Researcher: The target is RuvC, an enzyme that cuts DNA crossover junctions, from a candidate-phylum bacterium. The site is a largely helical patch with adjoining loops.

Target sequence: MIILGIDPGYDRCGFALLSKNISTSEFEVLDFGVITTNKNDIFQDRLCDLGNDISDIINKYSPTILAIEKMFWGANVNNAIRVAEARGVIEFLCRKSGCEIVEYAPTEIKSKLVGHGRAEKFQVQNVLQMRLGLQNIPQPDDAADALAIALLASEEMQN

Starting minibinder: SRRLRIVREALRFLREAERRIRRRNPNSAEFIRWLIPALQEAGEEGNLENIRTMLKNVAIIIRRHGDPQDEEAQQLRRDILRFLREQ

The two are predicted to dock like this:
């Protein structure tokens, strides 16, 4: 079972690939990082670049689950709309490839991984390192966020 | 009450784990110390699922950062896992 975790955005999009062996319940981190787009490009070209990078990930790793963070309205409605459009591209490509899609709120991620919805960033990162057996705290923060989303999905899907 | 027993036992596990880990891994001990008031809050709210998550994390800390030759720490880990199965 291979899970693609996404911390969505069009400027920076965190991604993580996590493999779970169903028989042993052991995890393997296949890849993680941040997709960035060029701020000098028009938004539609940035969406294409994001979509191409997501397609490359899908082709390389063949994930069966997309785990993605839910959106919440903030003070900046225009930025929220752009992030929602980027999410639409990601969900379309993953669903078209056959992924199941699961969504998580940020407080849900903290509560279910740490045991407290008000956990700080470094506490989430420590749990990631501990549960995945990583030698170092995951970096950058966007990639660590994506890995947390993937880890939670892998533990909830159990199959 | 059963809830009060669960909270009391879970707090005992956290405090004992913190003492066992504090020298070998100060960062994990700090994380456990942060969990103690969070566990009390979860207990007051009746959020037993959050308490279970905290205990799972502590058991993992003992497995990864505890001294394998510290029999009291290894017994603590086994006690936590048994407690989680029974709850």
């Amino acid at each position: 079972m291979i899970i693609l975790g996404i911390d969505p955005g069009y400027d920076r999009c965190g991604f993580a690939l996590l493999s779970k062996n169903i028989s042993t319940s052991e995890f393997e981190v296949l890849d993680f990082g941040v997709i960035t787009t060029n701020k000098n490009d028009i938004f539609q070209d940035r969406l294409c670049d994001l979509g191409n990078d997501i397609s490359d990930i899908i082709n390389k790793y063949s994930p069966t689950i997309l785990a993605i963070e839910k959106m919440f309205w903030g003070a900046n409605v225009n930025n929220a709309i752009r992030v929602a459009e980027a999410r639409g591209v990601i969900e379309f490509l993953c669903r078209k490839s056959g992924c199941e899609i699961v969504e998580y709120a940020p407080t849900e991620i903290k509560s279910k991984l740490v045991g407290h919805g008000r956990a700080e960033k470094f506490q989430v990162q420590n749990v990631l390192q501990m549960r995945l057996g990583l030698q170092n705290i995951p970096q950058p923060d966007d990639a660590a966020d994506a890995l947390a989303i993937a880890l939670l999905a892998s533990e909830e899907m159990q199959n | 009450s059963r809830r009060l027993r669960i909270v009391r036992e879970a707090l005992r596990f956290l405090r004992e784990a913190e003492r066992r880990i504090r020298r070998r891994n100060p960062n994990s001990a700090e994380f456990i110390r942060w969990l103690i008031p969070a566990l009390q809050e979860a207990g007051e709210e009746g959020n037993l699922e959050n308490i279970r998550t905290m205990l799972k994390n502590v058991a993992i800390i003992i497995r990864r950062h505890g001294d394998p030759q510290d029999e009291e720490a290894q017994q603590l880990r086994r006690d936590i896992l048994r407690f989680l199965r029974e709850q």

Modeller: The structures and binding outcomes here are all computational estimates, and none has been measured. The binder's second and third helices face the site.

Researcher: What do N50Q and I61L, both in the third helix, do?

Modeller: Predicted binding is much weaker. In the starting design, binder N50 hydrogen-bonds to target S111 and the G115 backbone, while binder I61 rests on target M130. The variant has no reliable placement, so its contacts cannot explain the drop.

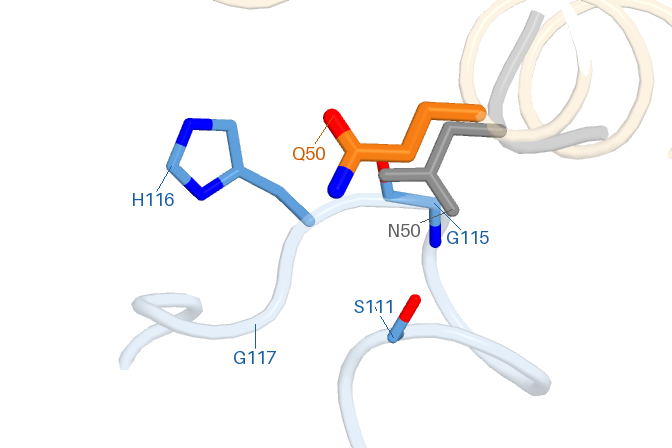
N50Q near target S111, G115 and H116, with the old side chain gray, the new one orange and target residues blue. The close-ups each come from a single predicted structure, whose polar contacts are dashed; the text follows the consensus of the predictions, so the two can differ.

Researcher: What about S28R in the second helix with T53V in the third?

Modeller: Predicted affinity is higher, and this variant becomes the template, the design that further replacements build on. Binder S28 has no stable contact, whereas arginine hydrogen-bonds to target N126 and Q129 and lies against M130. Valine keeps threonine's contacts with target L113, V114 and G115 and adds K112. Longer polar reach and a more nonpolar contact could both contribute.

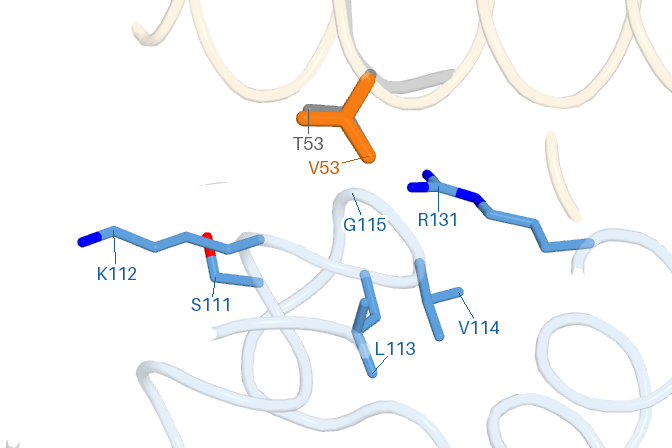
T53V beside target K112, L113, V114 and G115.

Researcher: And R28N, L35M and N57I?

Modeller: The modelled interaction gets much weaker, with no dependable pose. Binder L35 only grazes target V114, but binder N57 hydrogen-bonds to target R131 and the L113 backbone, which isoleucine's side chain cannot do. Shortening binder R28 may cost its bonds too.

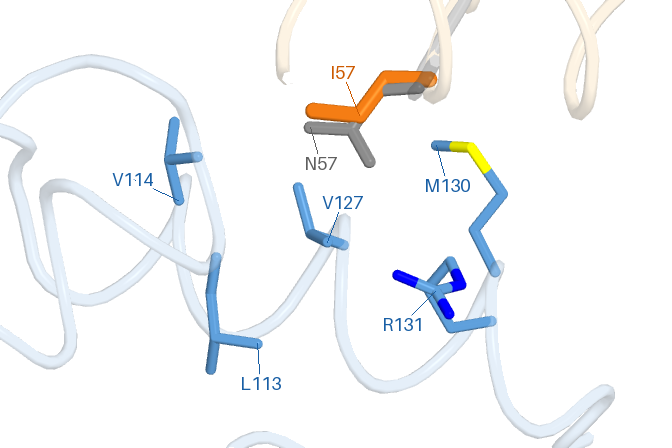
N57I among target L113, V114, M130 and R131.

Researcher: How do F31Y, I60V and R64S fare?

Modeller: They are predicted to be strongly deleterious. Binder F31, in the second helix, touches target V114, Q123, N126, V127 and M130; tyrosine here retains only V127. Valine preserves isoleucine's contacts with target M130 and R131, but serine loses arginine's hydrogen bonds to their backbone. Either loss could matter.

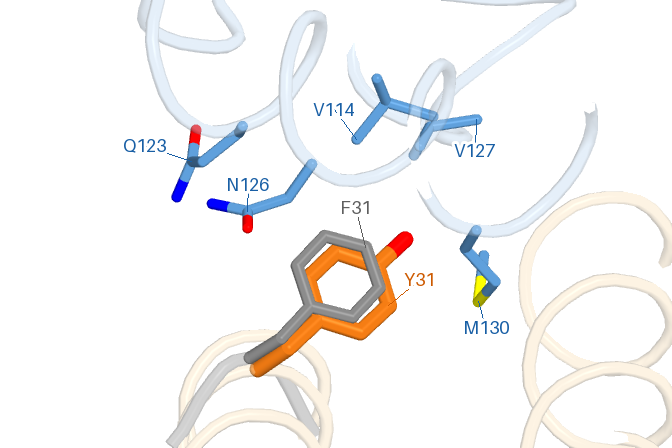
F31Y with target V114, Q123, N126, V127 and M130.

Researcher: What happens with F31D and K56E?

Modeller: Predicted affinity is far lower. Aspartate hydrogen-bonds to target N126 but gives up the ring's other contacts, and a small charged group probably covers target V127 and M130 poorly. Binder position 56, previously without a lasting contact, just brushes target R131.

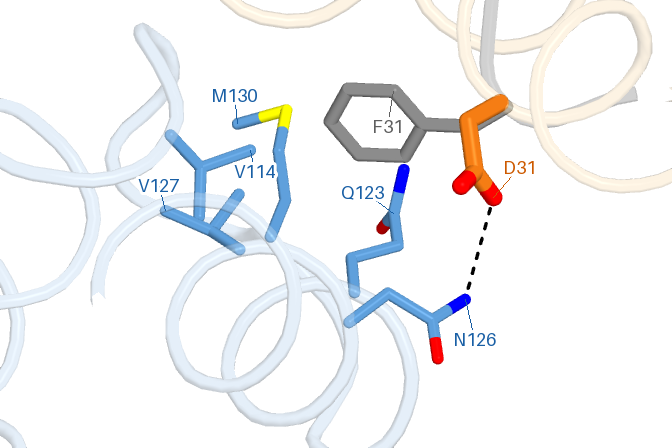
F31D near target N126, V127 and M130.

Researcher: And R28W, N50I and R64L?

Modeller: Predicted binding weakens sharply. All three new side chains touch the target: tryptophan at N126, isoleucine at S111 and G115, and leucine at M130. Yet the hydrogen bonds from all three positions vanish, as does binder E41's salt bridge to target R118. Nonpolar contact seems a poor substitute here.

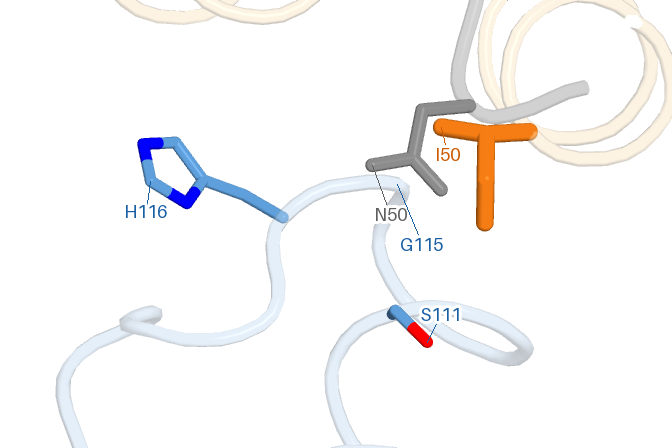
N50I beside target S111, G115 and H116.

Researcher: What about E30K in the second helix, with N50Q?

Modeller: The modelled interaction gets stronger, and both replacements enter the template. Binder E30 has no persistent contact, while lysine lies against target F122, plausibly using its long hydrocarbon stem. Glutamine keeps the bond to the target G115 backbone but loses S111. Nearby, binder N27 gains contacts with target F122 and N126, although binder A38 and E41 lose theirs with target H116. So N50Q can be accommodated, but its own contribution is unknown.

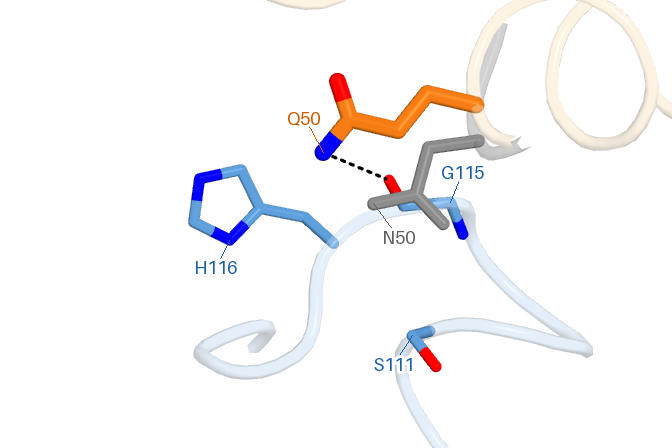
N50Q alongside target S111, G115 and H116.

Researcher: How about E49F, I61L and R64V, all in the third helix?

Modeller: Predicted affinity falls a long way, and the pose is uncertain. Binder E49 has no regular target contact in the template, and binder I61 touches target M130. Valine cannot reproduce binder R64's hydrogen bond to that residue's backbone, which is one possible cause.

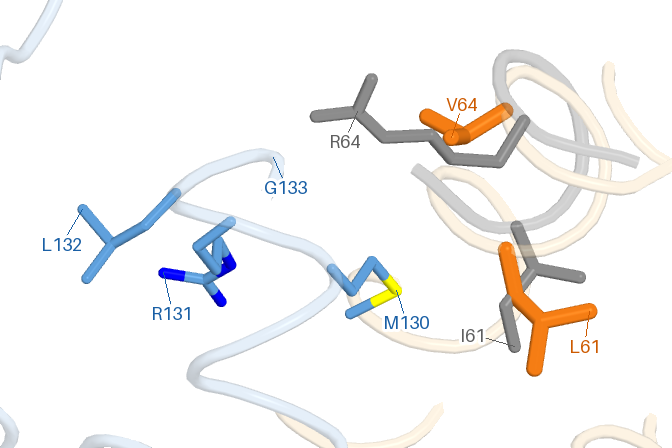
R64V and I61L near target M130 and R131.

Researcher: And A38V with E49F and I61L?

Modeller: This too is predicted to be strongly deleterious, without a trustworthy pose. Binder R64 remains, so replacing it is not required for such a drop. Neither binder A38 nor E49 consistently touches the target in the template, leaving the cause unclear.

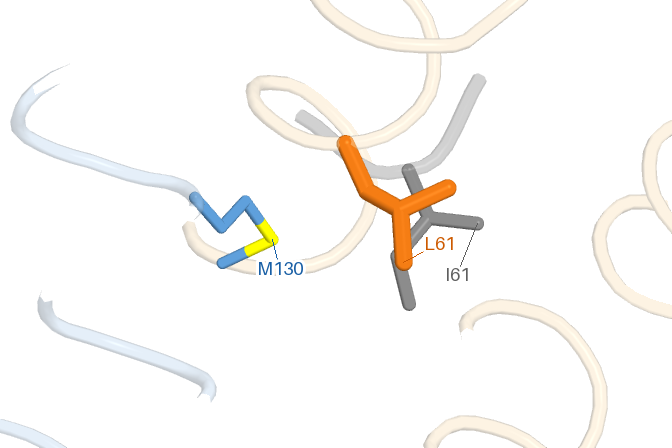
I61L next to target M130.

Researcher: What do M54Y, N57H and I61L do?

Modeller: Predicted binding is far weaker, and the binder finds no convincing position. In the template, binder M54 sits against target G115, and binder N57 bonds to target L113 and R131. Rigid rings may fit badly so close to the target's backbone.

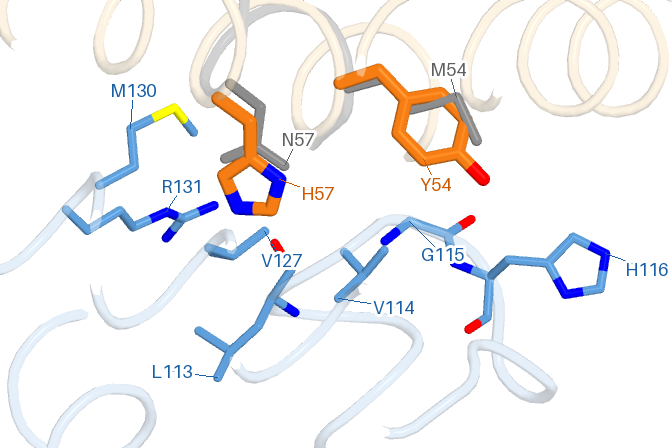
N57H and M54Y overlaid on the earlier design's pose, near target L113, G115 and R131.

Researcher: What about Q40R and E49F?

Modeller: The modelled interaction weakens greatly, again with no reliable placement. Neither original residue holds a target contact, so contacts offer no explanation. E49F recurs in these large drops, perhaps because it puts a nonpolar ring on an exposed surface, but it always has other replacements with it.

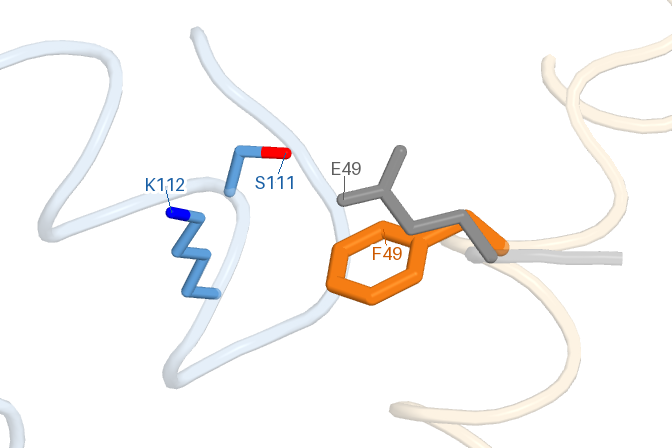
E49F near target S111 and K112.

Researcher: And E9R in the first helix, with I60A and I61L?

Modeller: Predicted affinity is higher, and all three join the template. Binder position 9 makes no stable target contact either way. Alanine keeps isoleucine's contact with target M130 but drops R131, and leucine also meets M130. Binder F31 regains target M130 and binder R28 bonds to target Q129, while binder N27 loses contacts. The smaller residue at 60 may make room for leucine, which would fit I61L's earlier results, though nothing isolates that effect.

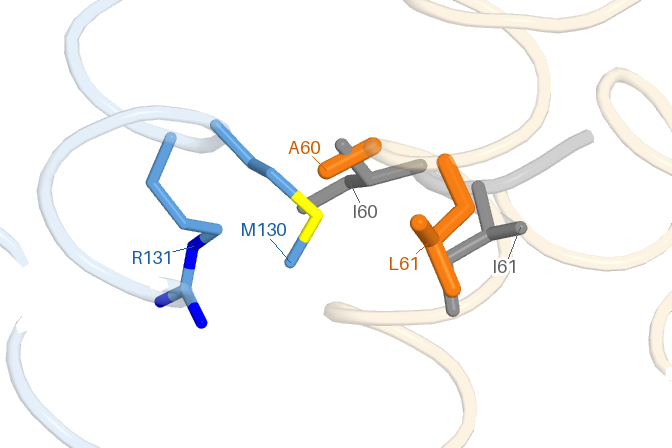
I60A and I61L by target M130 and R131.

Researcher: How do L61N and R64M fare?

Modeller: Predicted binding is much weaker, with no well-defined pose. Asparagine replaces a nonpolar partner of target M130. Methionine cannot supply binder R64's hydrogen bonds, which in this template go to the backbone of target Q129 and L134. Either could be responsible.

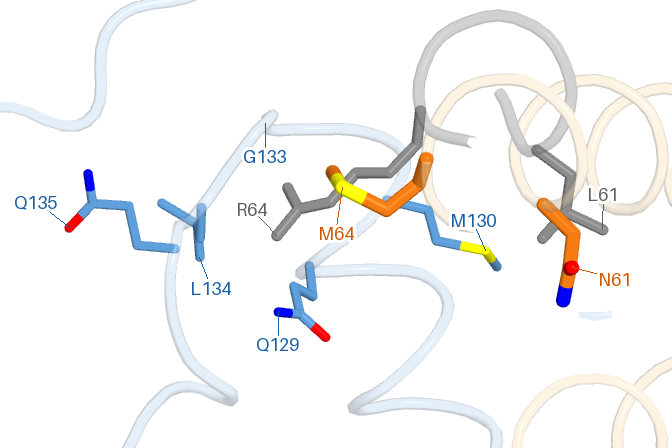
R64M and L61N near target Q129, M130 and L134.

Researcher: What happens with F31Y and R63D?

Modeller: The pair is predicted to be about neutral, so the template stays. Tyrosine matches phenylalanine's contacts with target Q123, N126, V127 and M130. Binder position 63 has no firm contact before or after, and binder A60 loses target M130. Tyrosine can therefore fit, suggesting that its earlier result depended on the accompanying replacements or that template.

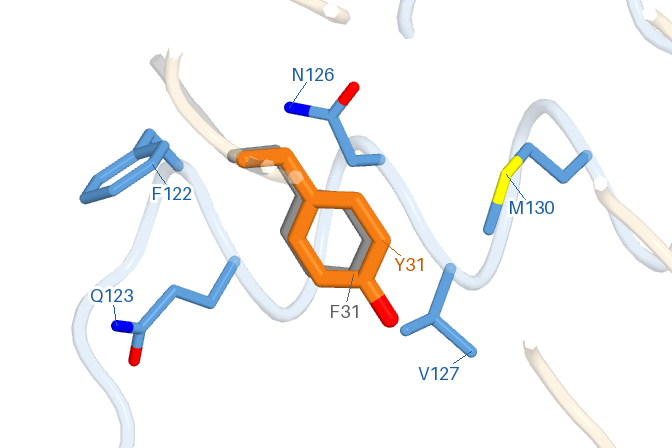
F31Y against target Q123, N126, V127 and M130.

Researcher: And N27Y, R28P and F31Y?

Modeller: Predicted affinity is far lower, with no credible pose. Binder N27 only skims target F122, N126 and I137. Proline removes binder R28's hydrogen-bonding side chain and could distort the second helix. Since the template tolerates F31Y alongside R63D, positions 27 and 28 are likelier causes.

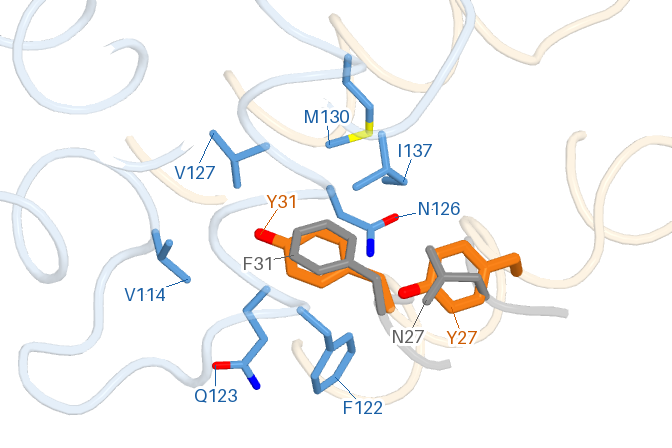
F31Y and N27Y overlaid on the earlier design's pose, near target F122, N126 and I137.

Researcher: Which design is best overall?

Modeller: The template carrying E9R, S28R, E30K, N50Q, T53V, I60A and I61L, whose predicted binding is far stronger than the starting design's.

Final sequence: SRRLRIVRRALRFLREAERRIRRRNPNRAKFIRWLIPALQEAGEEGNLEQIRVMLKNVAALIRRHGDPQDEEAQQLRRDILRFLREQ

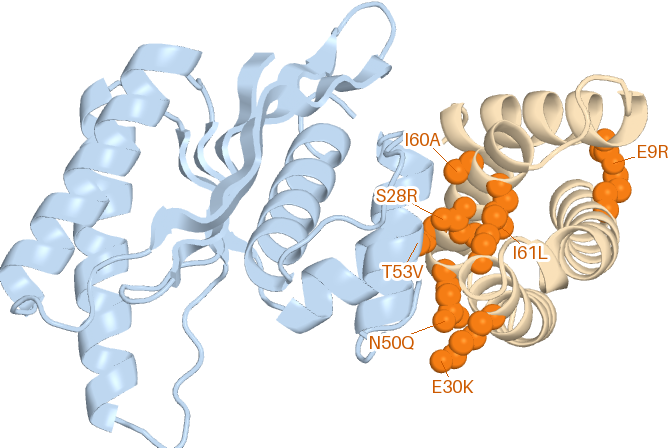
The final complex, with the target pale blue, the binder pale orange and side chains that differ from the start as orange spheres.

Researcher: What does this target want from a binder?

Modeller: The predictions favor a nonpolar centre bordered by hydrogen bonds. On the binder's second helix, that means an aromatic ring at 31 over target V127 and M130, W34 against target V114 and Q123, and K30 against target F122. On the third, V53 and M54 meet the target around G115, while A60 and L61 meet target M130.

The favored polar residues are binder R28 for target N126 and Q129, an amide at 50 for the target G115 backbone, N57 for target L113 and R131, and R64 for the target backbone at Q129 and L134. Binder K56 also forms a salt bridge with target E155, despite lying near positively charged target R131.

The predictions argue against replacing binder R28, N57 or R64, and against aspartate at 31, phenylalanine at 49, isoleucine at 50, tyrosine at 54 or asparagine at 61. Every variant combines replacements, so these preferences for individual positions remain inferences.